The target was an ANR family transcriptional regulator from Vibrio: MNFSYLKSASIACELEKQHDWSEACEAWQSAFALAKEGSPQAHWAHARFEFCLGRVRSRRQCPVLKKQDMWHKRRVSG

The starting antibody Fv, with heavy (HC) and light (LC) chains each numbered sequentially: VH: QITLKESGPTLVKPTQTLTLTCTFSGFSFSSGVVIISWIRQPPGKALEWLASIFNSDLKLYNPSLKSRLTVTKDTSKNQVVLTMTNMDPVDTATYYCARYTRNGLAYWGQGTLVTVSS VL: DIQMTQSPSSLSTSVGDRVTITCRASQDVRRVLAWYQQKPGKAPKLLIYDASRLQSGVASRFSGSGSGTDFTFTISSLQPEDVATYFCQQSFKSPLTFGQGTKLEIK

Computed backbone of the complex, before any changes:
């Protein structure tokens, strides 16, 4: 069981509920980095990151993360 | 101030069921992500993780002990309860509850020694 | 299960010395590795999390490094109050697992 993923995903979900979109992006990025490559958990974390990033961009600019950087970073480290 | 405290019997006979309660203060299950973990330490030995329960009611158990463990929470009382069935003298240990934060197991109770003996 | 193996199992050095303890994971734990201090009769105290981050309220002489499977814990200048047992712990995957501990003493 991937404990660290479950912890990070739980944090991200709570941040989404609070509409803390920028912090939620960071938490989903952490969850993605902790998930096994190609797993349903990795795909879910990526999808939620994209959702939260869209919310940040419609309210404010998100300076930190790109979609491709997330997947590229994961593949390069793995 | 965040505190946790374990309570329950200190002496249990072989085959009996152990029930331990962790009562905490300084936070609640509505404080966001809350993960309460049970860890034990036999005298002079390494720490062993038993179970964790999330505020979402997600429960994780040590696979080697899963058939014997149940963890539940009571949100109104700020309590987590561990039940461990079929106790044996090898289960003699100090039992801790702790809060797992983004930083790890940052807050621990003082622990309670449970002795399993005839 | 991910086994955590510490080295050395015990260590005796002098006040002011640099102390190094290593921890090896049987599988990649990324950087999800913590270090704890435990004194007799007390609960463990978190010192380092995420391999290298200092917990709030912890003296700066404590540090950690590493990733993957090989991790190092360092006390830059040993103080008398640092006599304790030190444990690494991974929380990347359940079951969460602890090293067997390193007992640190002063000569």
């Amino acid at each position: 069981m991937n404990f660290s993923y479950l912890k990070s995903a739980s944090i991200a979900c709570e941040l989404e509920k609070q509409h803390d979109w920028s912090e939620a992006c960071e938490a989903w990025q952490s969850a993605f980095a902790l998930a096994k490559e190609g797993s349903p958990q990795a795909h879910w974390a990526h999808a939620r990151f994209e959702f939260c990033l869209g919310r940040v961009r419609s309210r404010r600019q998100c300076p930190v993360l790109k979609k491709q950087d997330m997947w590229h970073k994961r593949r390069v480290s793995g | 101030q965040i505190t946790l405290k374990e309570s329950g019997p200190t002496l249990v006979k072989p085959t009996q069921t152990l029930t331990l309660t962790c009562t905490f203060s300084g936070f609640s299950f509505s404080s966001g992500v809350v993960i309460i973990s049970w860890i034990r330490q036999p005298p002079g030995k390494a720490l062993e993780w038993l179970a964790s329960i999330f505020n979402s009611d997600l429960k994780l158990y040590n696979p080697s002990l899963k058939s014997r463990l149940t963890v539940t929470k009571d949100t109104s009382k700020n309590q987590v309860v561990l039940t461990m069935t079929n106790m044996d003298p090898v289960d003699t240990a100090t039992y801790y509850c702790a809060r797992y934060t983004r930083n790890g197991l940052a807050y621990w109770g003082q622990g309670t020694l449970v002795t399993v003996s005839s | 299960d991910i086994q955590m193996t510490q080295s050395p199992s015990s260590l005796s050095t002098s006040v002011g010395d640099r102390v190094t303890i290593t921890c090896r994971a049987s599988q990649d734990v990324r950087r999800v590795l913590a270090w704890y201090q435990q004194k007799p009769g007390k609960a463990p105290k978190l010192l380092i999390y995420d391999a290298s981050r200092l917990q709030s309220g912890v003296a700066s002489r404590f540090s950690g490094s590493g990733s993957g499977t090989d991790f190092t814990f360092t006390i830059s200048s040993l103080q008398p109050e640092d006599v304790a047992t030190y444990f690494c712990q991974q929380s990347f995957k359940s079951p969460l697992t602890f090293g067997q501990g390193t007992k640190l003493e002063i000569k």

All structures and binding effects here came from computation rather than measurement.

With leucine in place of LC Ser91, in CDR-L3, the binder's predicted hold on the target loosened. Serine had packed against target Phe3, whereas leucine only grazed Phe3 and Ser4, and LC Val32 lost its contact with target Ser4. A new hydrogen bond from the HC Arg102 backbone to target Lys7 did not compensate.

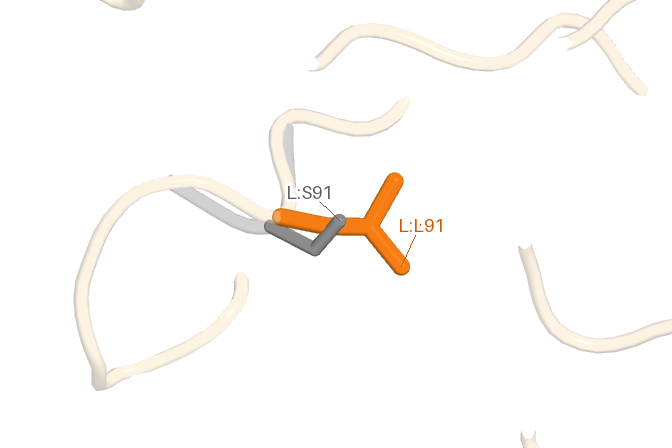
Leucine in place of LC Ser91, with the old binder laid onto the new pose (old side chain gray, new orange; target residues, blue in other close-ups, are too distant to be drawn). These views use one predicted model apiece and draw its polar contacts as dashes; only those that persist from model to model count as bonds in the text.

Tyrosine in place of LC Phe92 left the modelled binding about as strong as before. Either residue hydrogen-bonded through its backbone to target Phe3 and Ser4 and rested against Leu34. The added hydroxyl found no partner, and the start remained the working design.

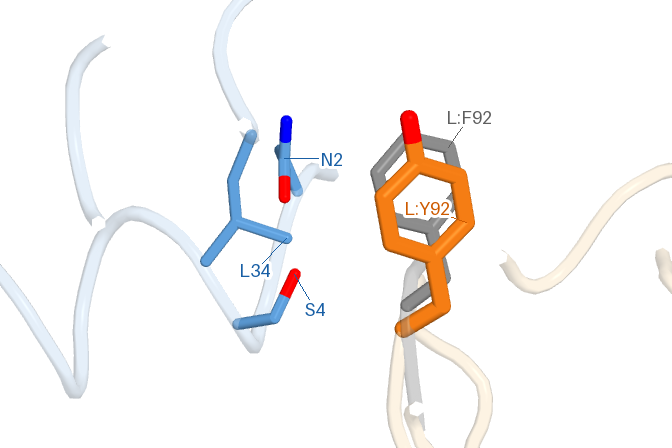
Tyrosine in place of LC Phe92, with target Asn2, Ser4 and Leu34.

For the mutant with phenylalanine in place of LC Ser94, predicted affinity fell sharply. Serine had held the backbone of target Met1 through both its own backbone and its hydroxyl. Phenylalanine lacks that hydroxyl, but the mutant could not be placed reliably, so the cause stayed uncertain.

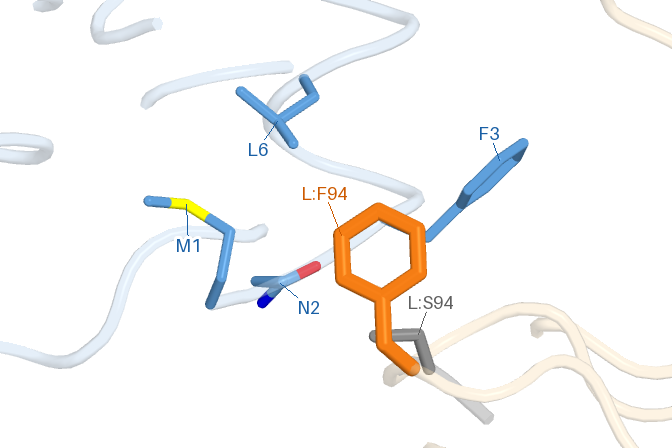
Phenylalanine in place of LC Ser94, with target Met1, Asn2, Phe3 and Leu6.

Once tyrosine stood in place of LC Leu96, also in CDR-L3, computed affinity was much lower. Leucine had sat against target Phe3. The larger ring may have crowded that spot, though there was no trustworthy pose to check.

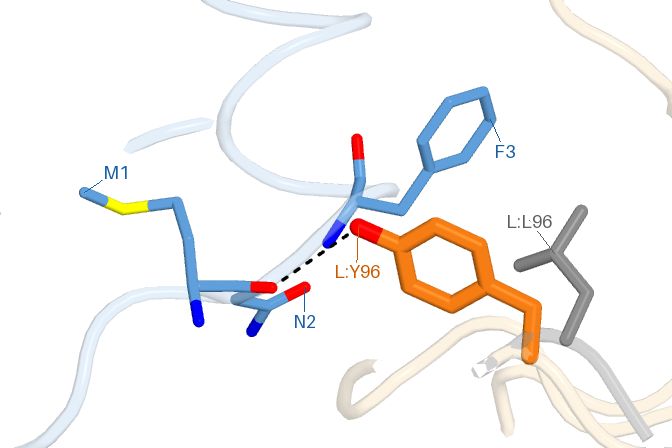
Tyrosine in place of LC Leu96, with target Met1, Asn2 and Phe3.

Introduced into the working design, tryptophan in place of LC Ser94 produced a large predicted loss in binding. No dependable pose showed what became of the hydrogen bonds to target Met1, but the two aromatic swaps together suggested little room here.

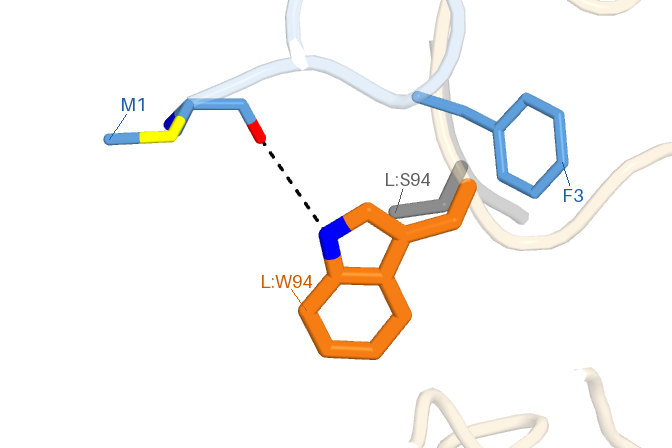
Tryptophan in place of LC Ser94, with target Met1 and Phe3.

With tryptophan in place of LC Val32, in CDR-L1, the modelled grip weakened. Tryptophan kept valine's contact with target Ser4 and reached Leu34, while the backbones of HC Thr101 and Arg102 bonded to target Lys7. However, LC Ser94 lost its side-chain hydrogen bond to target Met1, which may have outweighed those gains.

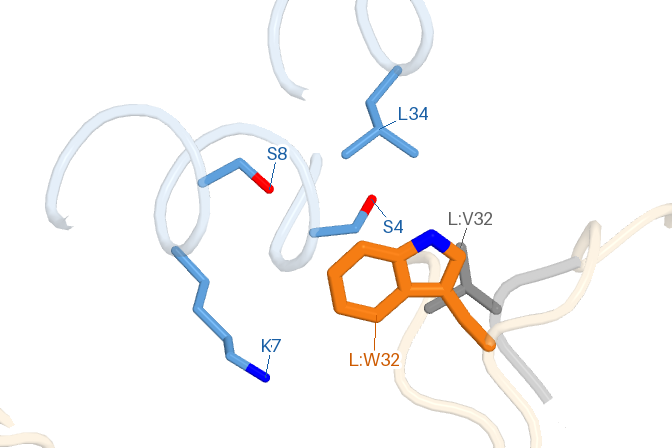
Tryptophan in place of LC Val32, with target Ser4, Lys7, Ser8 and Leu34.

Asparagine in place of LC Val32 rendered the binder about equally potent in the prediction. It only brushed target Ser4 and Leu34, and the HC Arg102 backbone gained a hydrogen bond to target Lys7. Valine's packing against target Ser4 looked dispensable, but the swap was not kept.

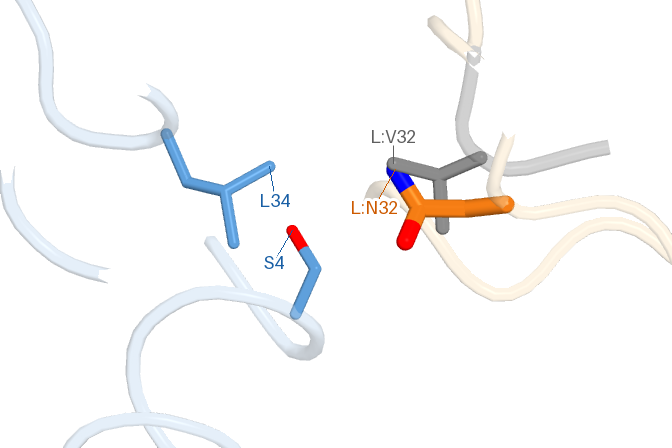
Asparagine in place of LC Val32, with target Ser4 and Leu34.

For the mutant with tyrosine in place of LC Lys93, predicted affinity rose. Lysine had only skimmed target Met1, Asn2 and Phe3, whereas the ring settled against Asn2. HC Asn103 gained a hydrogen bond to target Lys7, and target Ser4 picked up a bond from the LC Ser91 backbone and packing from LC Phe92. Some packing by HC Leu60, LC Val32 and LC Ser91 was lost, so the ring may have reseated the loop more favorably. This became the working design.

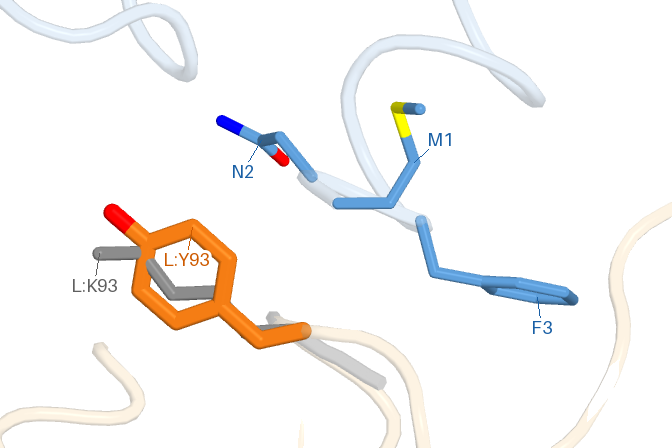
Tyrosine in place of LC Lys93, with target Met1, Asn2 and Phe3.

Once methionine was in place of LC Ser91, expected affinity was far lower. Serine's backbone hydrogen bond to target Ser4 disappeared, as did the bond from HC Asn103 to target Lys7. Like leucine, methionine hardly met target Phe3 or Ser4, suggesting that bulk here pushed the target away.

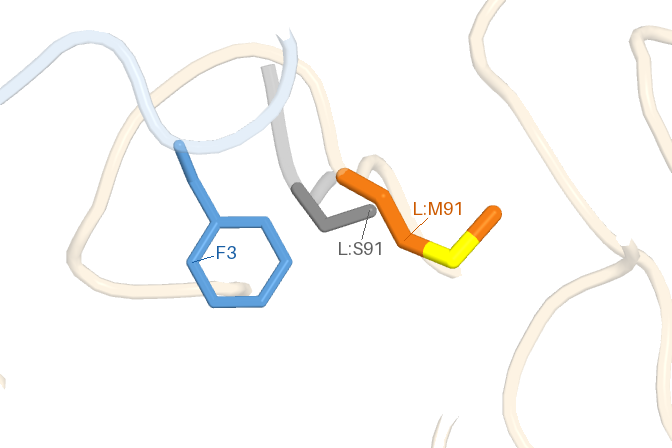
Methionine in place of LC Ser91, with target Phe3.

Added to the working design, threonine in place of LC Ser94 produced a predicted gain in binding and was carried forward. It preserved both hydrogen bonds to target Met1 and added packing against Met1 and Phe3, while HC Leu60 regained contact with target Met1. The extra methyl probably filled a small hydrophobic gap that could not take a ring.

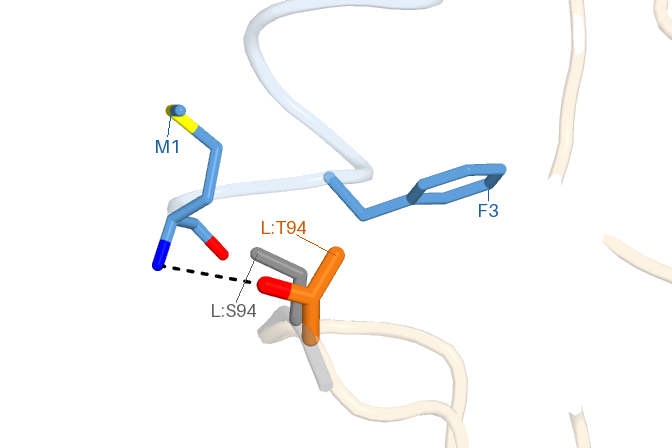
Threonine in place of LC Ser94, with target Met1 and Phe3.

With aspartate in place of LC Tyr93, the computed hold stayed about level. The ring's packing against target Met1 and Asn2 gave way to a hydrogen bond to the Asn2 backbone, and HC Leu60 slipped off target Met1. It was apparently an even trade, and tyrosine stayed.

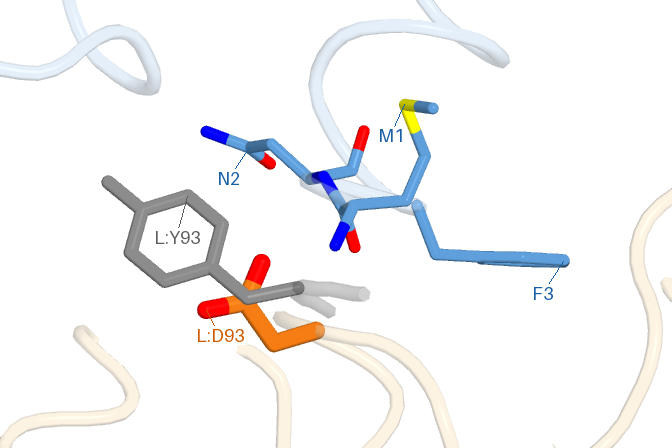
Aspartate in place of LC Tyr93, with target Met1, Asn2 and Phe3.

Tyrosine in place of LC Phe92, now alongside LC Tyr93 and Thr94, made for stronger predicted binding and joined the working design. It gave up packing against target Ser4 but kept the backbone pairing and the Leu34 contact, and this time its hydroxyl bonded to the target's Leu34 backbone. LC Arg30 also bonded to the backbone of target Ala35, and LC Tyr93 reached target Lys36. The neighboring swaps had presumably brought a previously idle hydroxyl within reach of a partner.

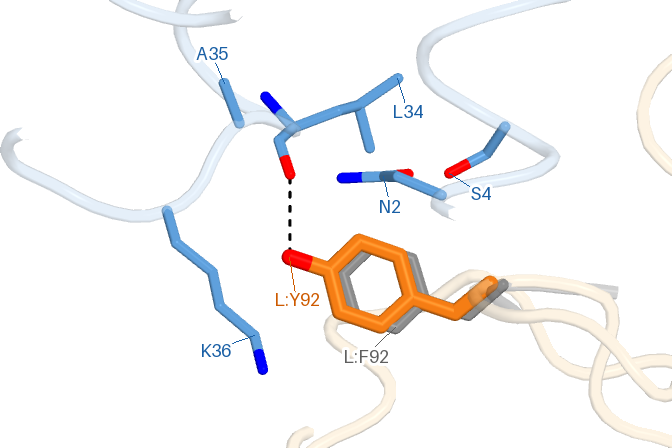
Tyrosine in place of LC Phe92, with target Asn2, Ser4, Leu34, Ala35 and Lys36.

For methionine in place of LC Ser91 on this background, modelled affinity dropped steeply. Neither residue made more than glancing contact with target Phe3 and Ser4, so the damage seemed indirect. HC Ile35 gained packing against target Phe3, but hydrogen bonds from HC Asn103 to target Lys7 and from LC Arg30 to target Ala35 were lost.

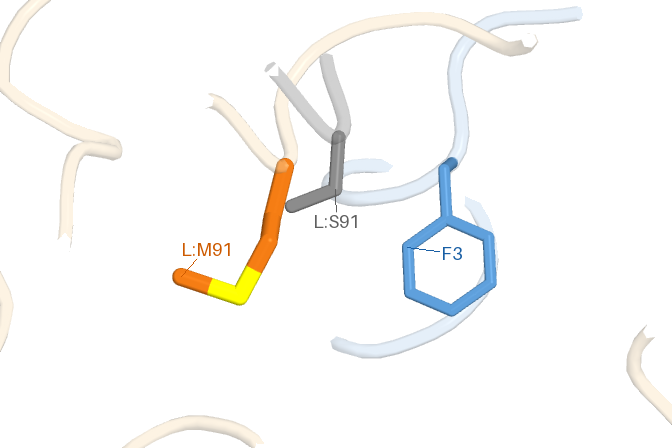
Methionine in place of LC Ser91, with target Phe3.

Once phenylalanine sat in place of LC Leu96, predicted affinity was much lower. Both residues packed against target Phe3, but despite some new contacts elsewhere, LC Arg30, Val32 and Tyr93 let go of target Ala35, Ser4 and Lys36, respectively. Given the tyrosine result here, a ring was probably too bulky.

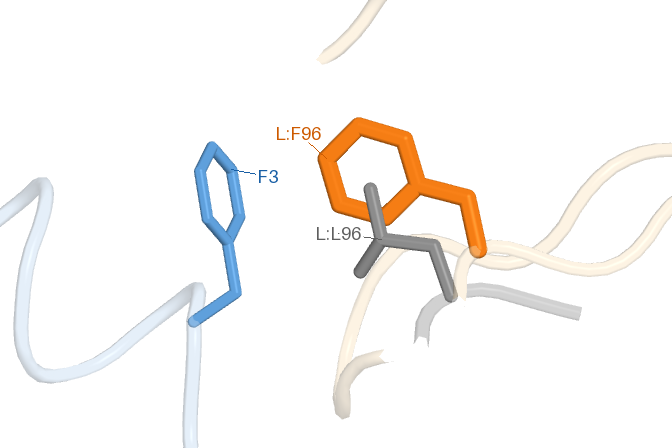
Phenylalanine in place of LC Leu96, with target Phe3.

Introduced into CDR-H3, aspartate in place of HC Tyr100 produced no net change in computed binding. It still touched target Phe3 and replaced packing against target Lys7 with a salt bridge. Other contacts came and went, with HC Thr101 gaining a backbone hydrogen bond to that lysine and HC Asn103 losing its bond. The cost of desolvating the charges may have offset the bridge, and the swap was not kept.

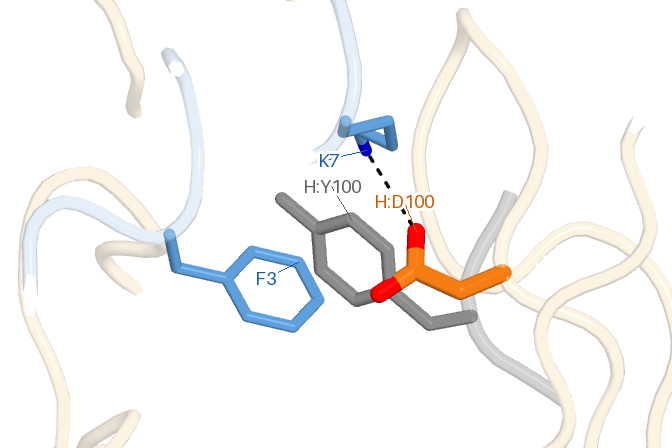
Aspartate in place of HC Tyr100, with target Phe3 and Lys7.

The best design carried LC Tyr92, Tyr93 and Thr94, and was predicted to bind far better than the start: VH: QITLKESGPTLVKPTQTLTLTCTFSGFSFSSGVVIISWIRQPPGKALEWLASIFNSDLKLYNPSLKSRLTVTKDTSKNQVVLTMTNMDPVDTATYYCARYTRNGLAYWGQGTLVTVSS VL: DIQMTQSPSSLSTSVGDRVTITCRASQDVRRVLAWYQQKPGKAPKLLIYDASRLQSGVASRFSGSGSGTDFTFTISSLQPEDVATYFCQQSYYTPLTFGQGTKLEIK

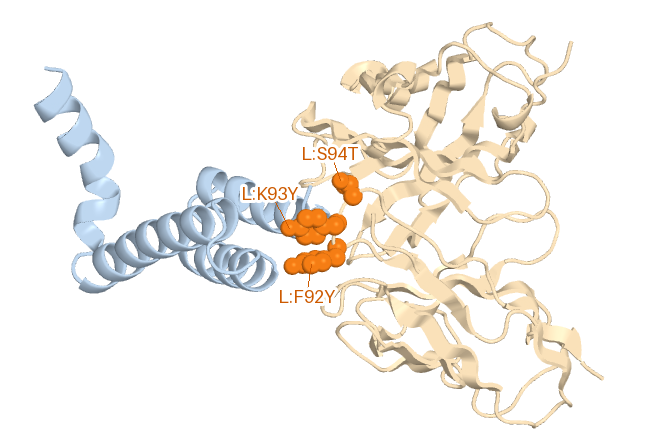
The whole final complex, with the target pale blue, the binder pale orange and the side chains that differ from the start as orange spheres.

Overall, the predictions favored a CDR-L3 that paired its backbone with target Met1, Phe3 and Ser4. They preferred threonine at LC 94 for its hydroxyl and methyl, tyrosine or aspartate at LC 93 to engage target Asn2, and, alongside LC Tyr93 and Thr94, tyrosine at LC 92 to bond to the target's Leu34 backbone. LC Arg30 held the backbone of target Ala33 and Ala35. HC Val33, Ile35, Phe54, Leu58 and Leu60, none of them varied, gave hydrophobic cover to the target helix from Phe3 to Ile11, while HC 100 could meet target Lys7 with either a ring or an acid.

The main thing to avoid was bulk near target Phe3 and Ser4. The predictions favored keeping serine at LC 91 and leucine at LC 96, with no aromatic ring at LC 94 and no tryptophan at LC 32.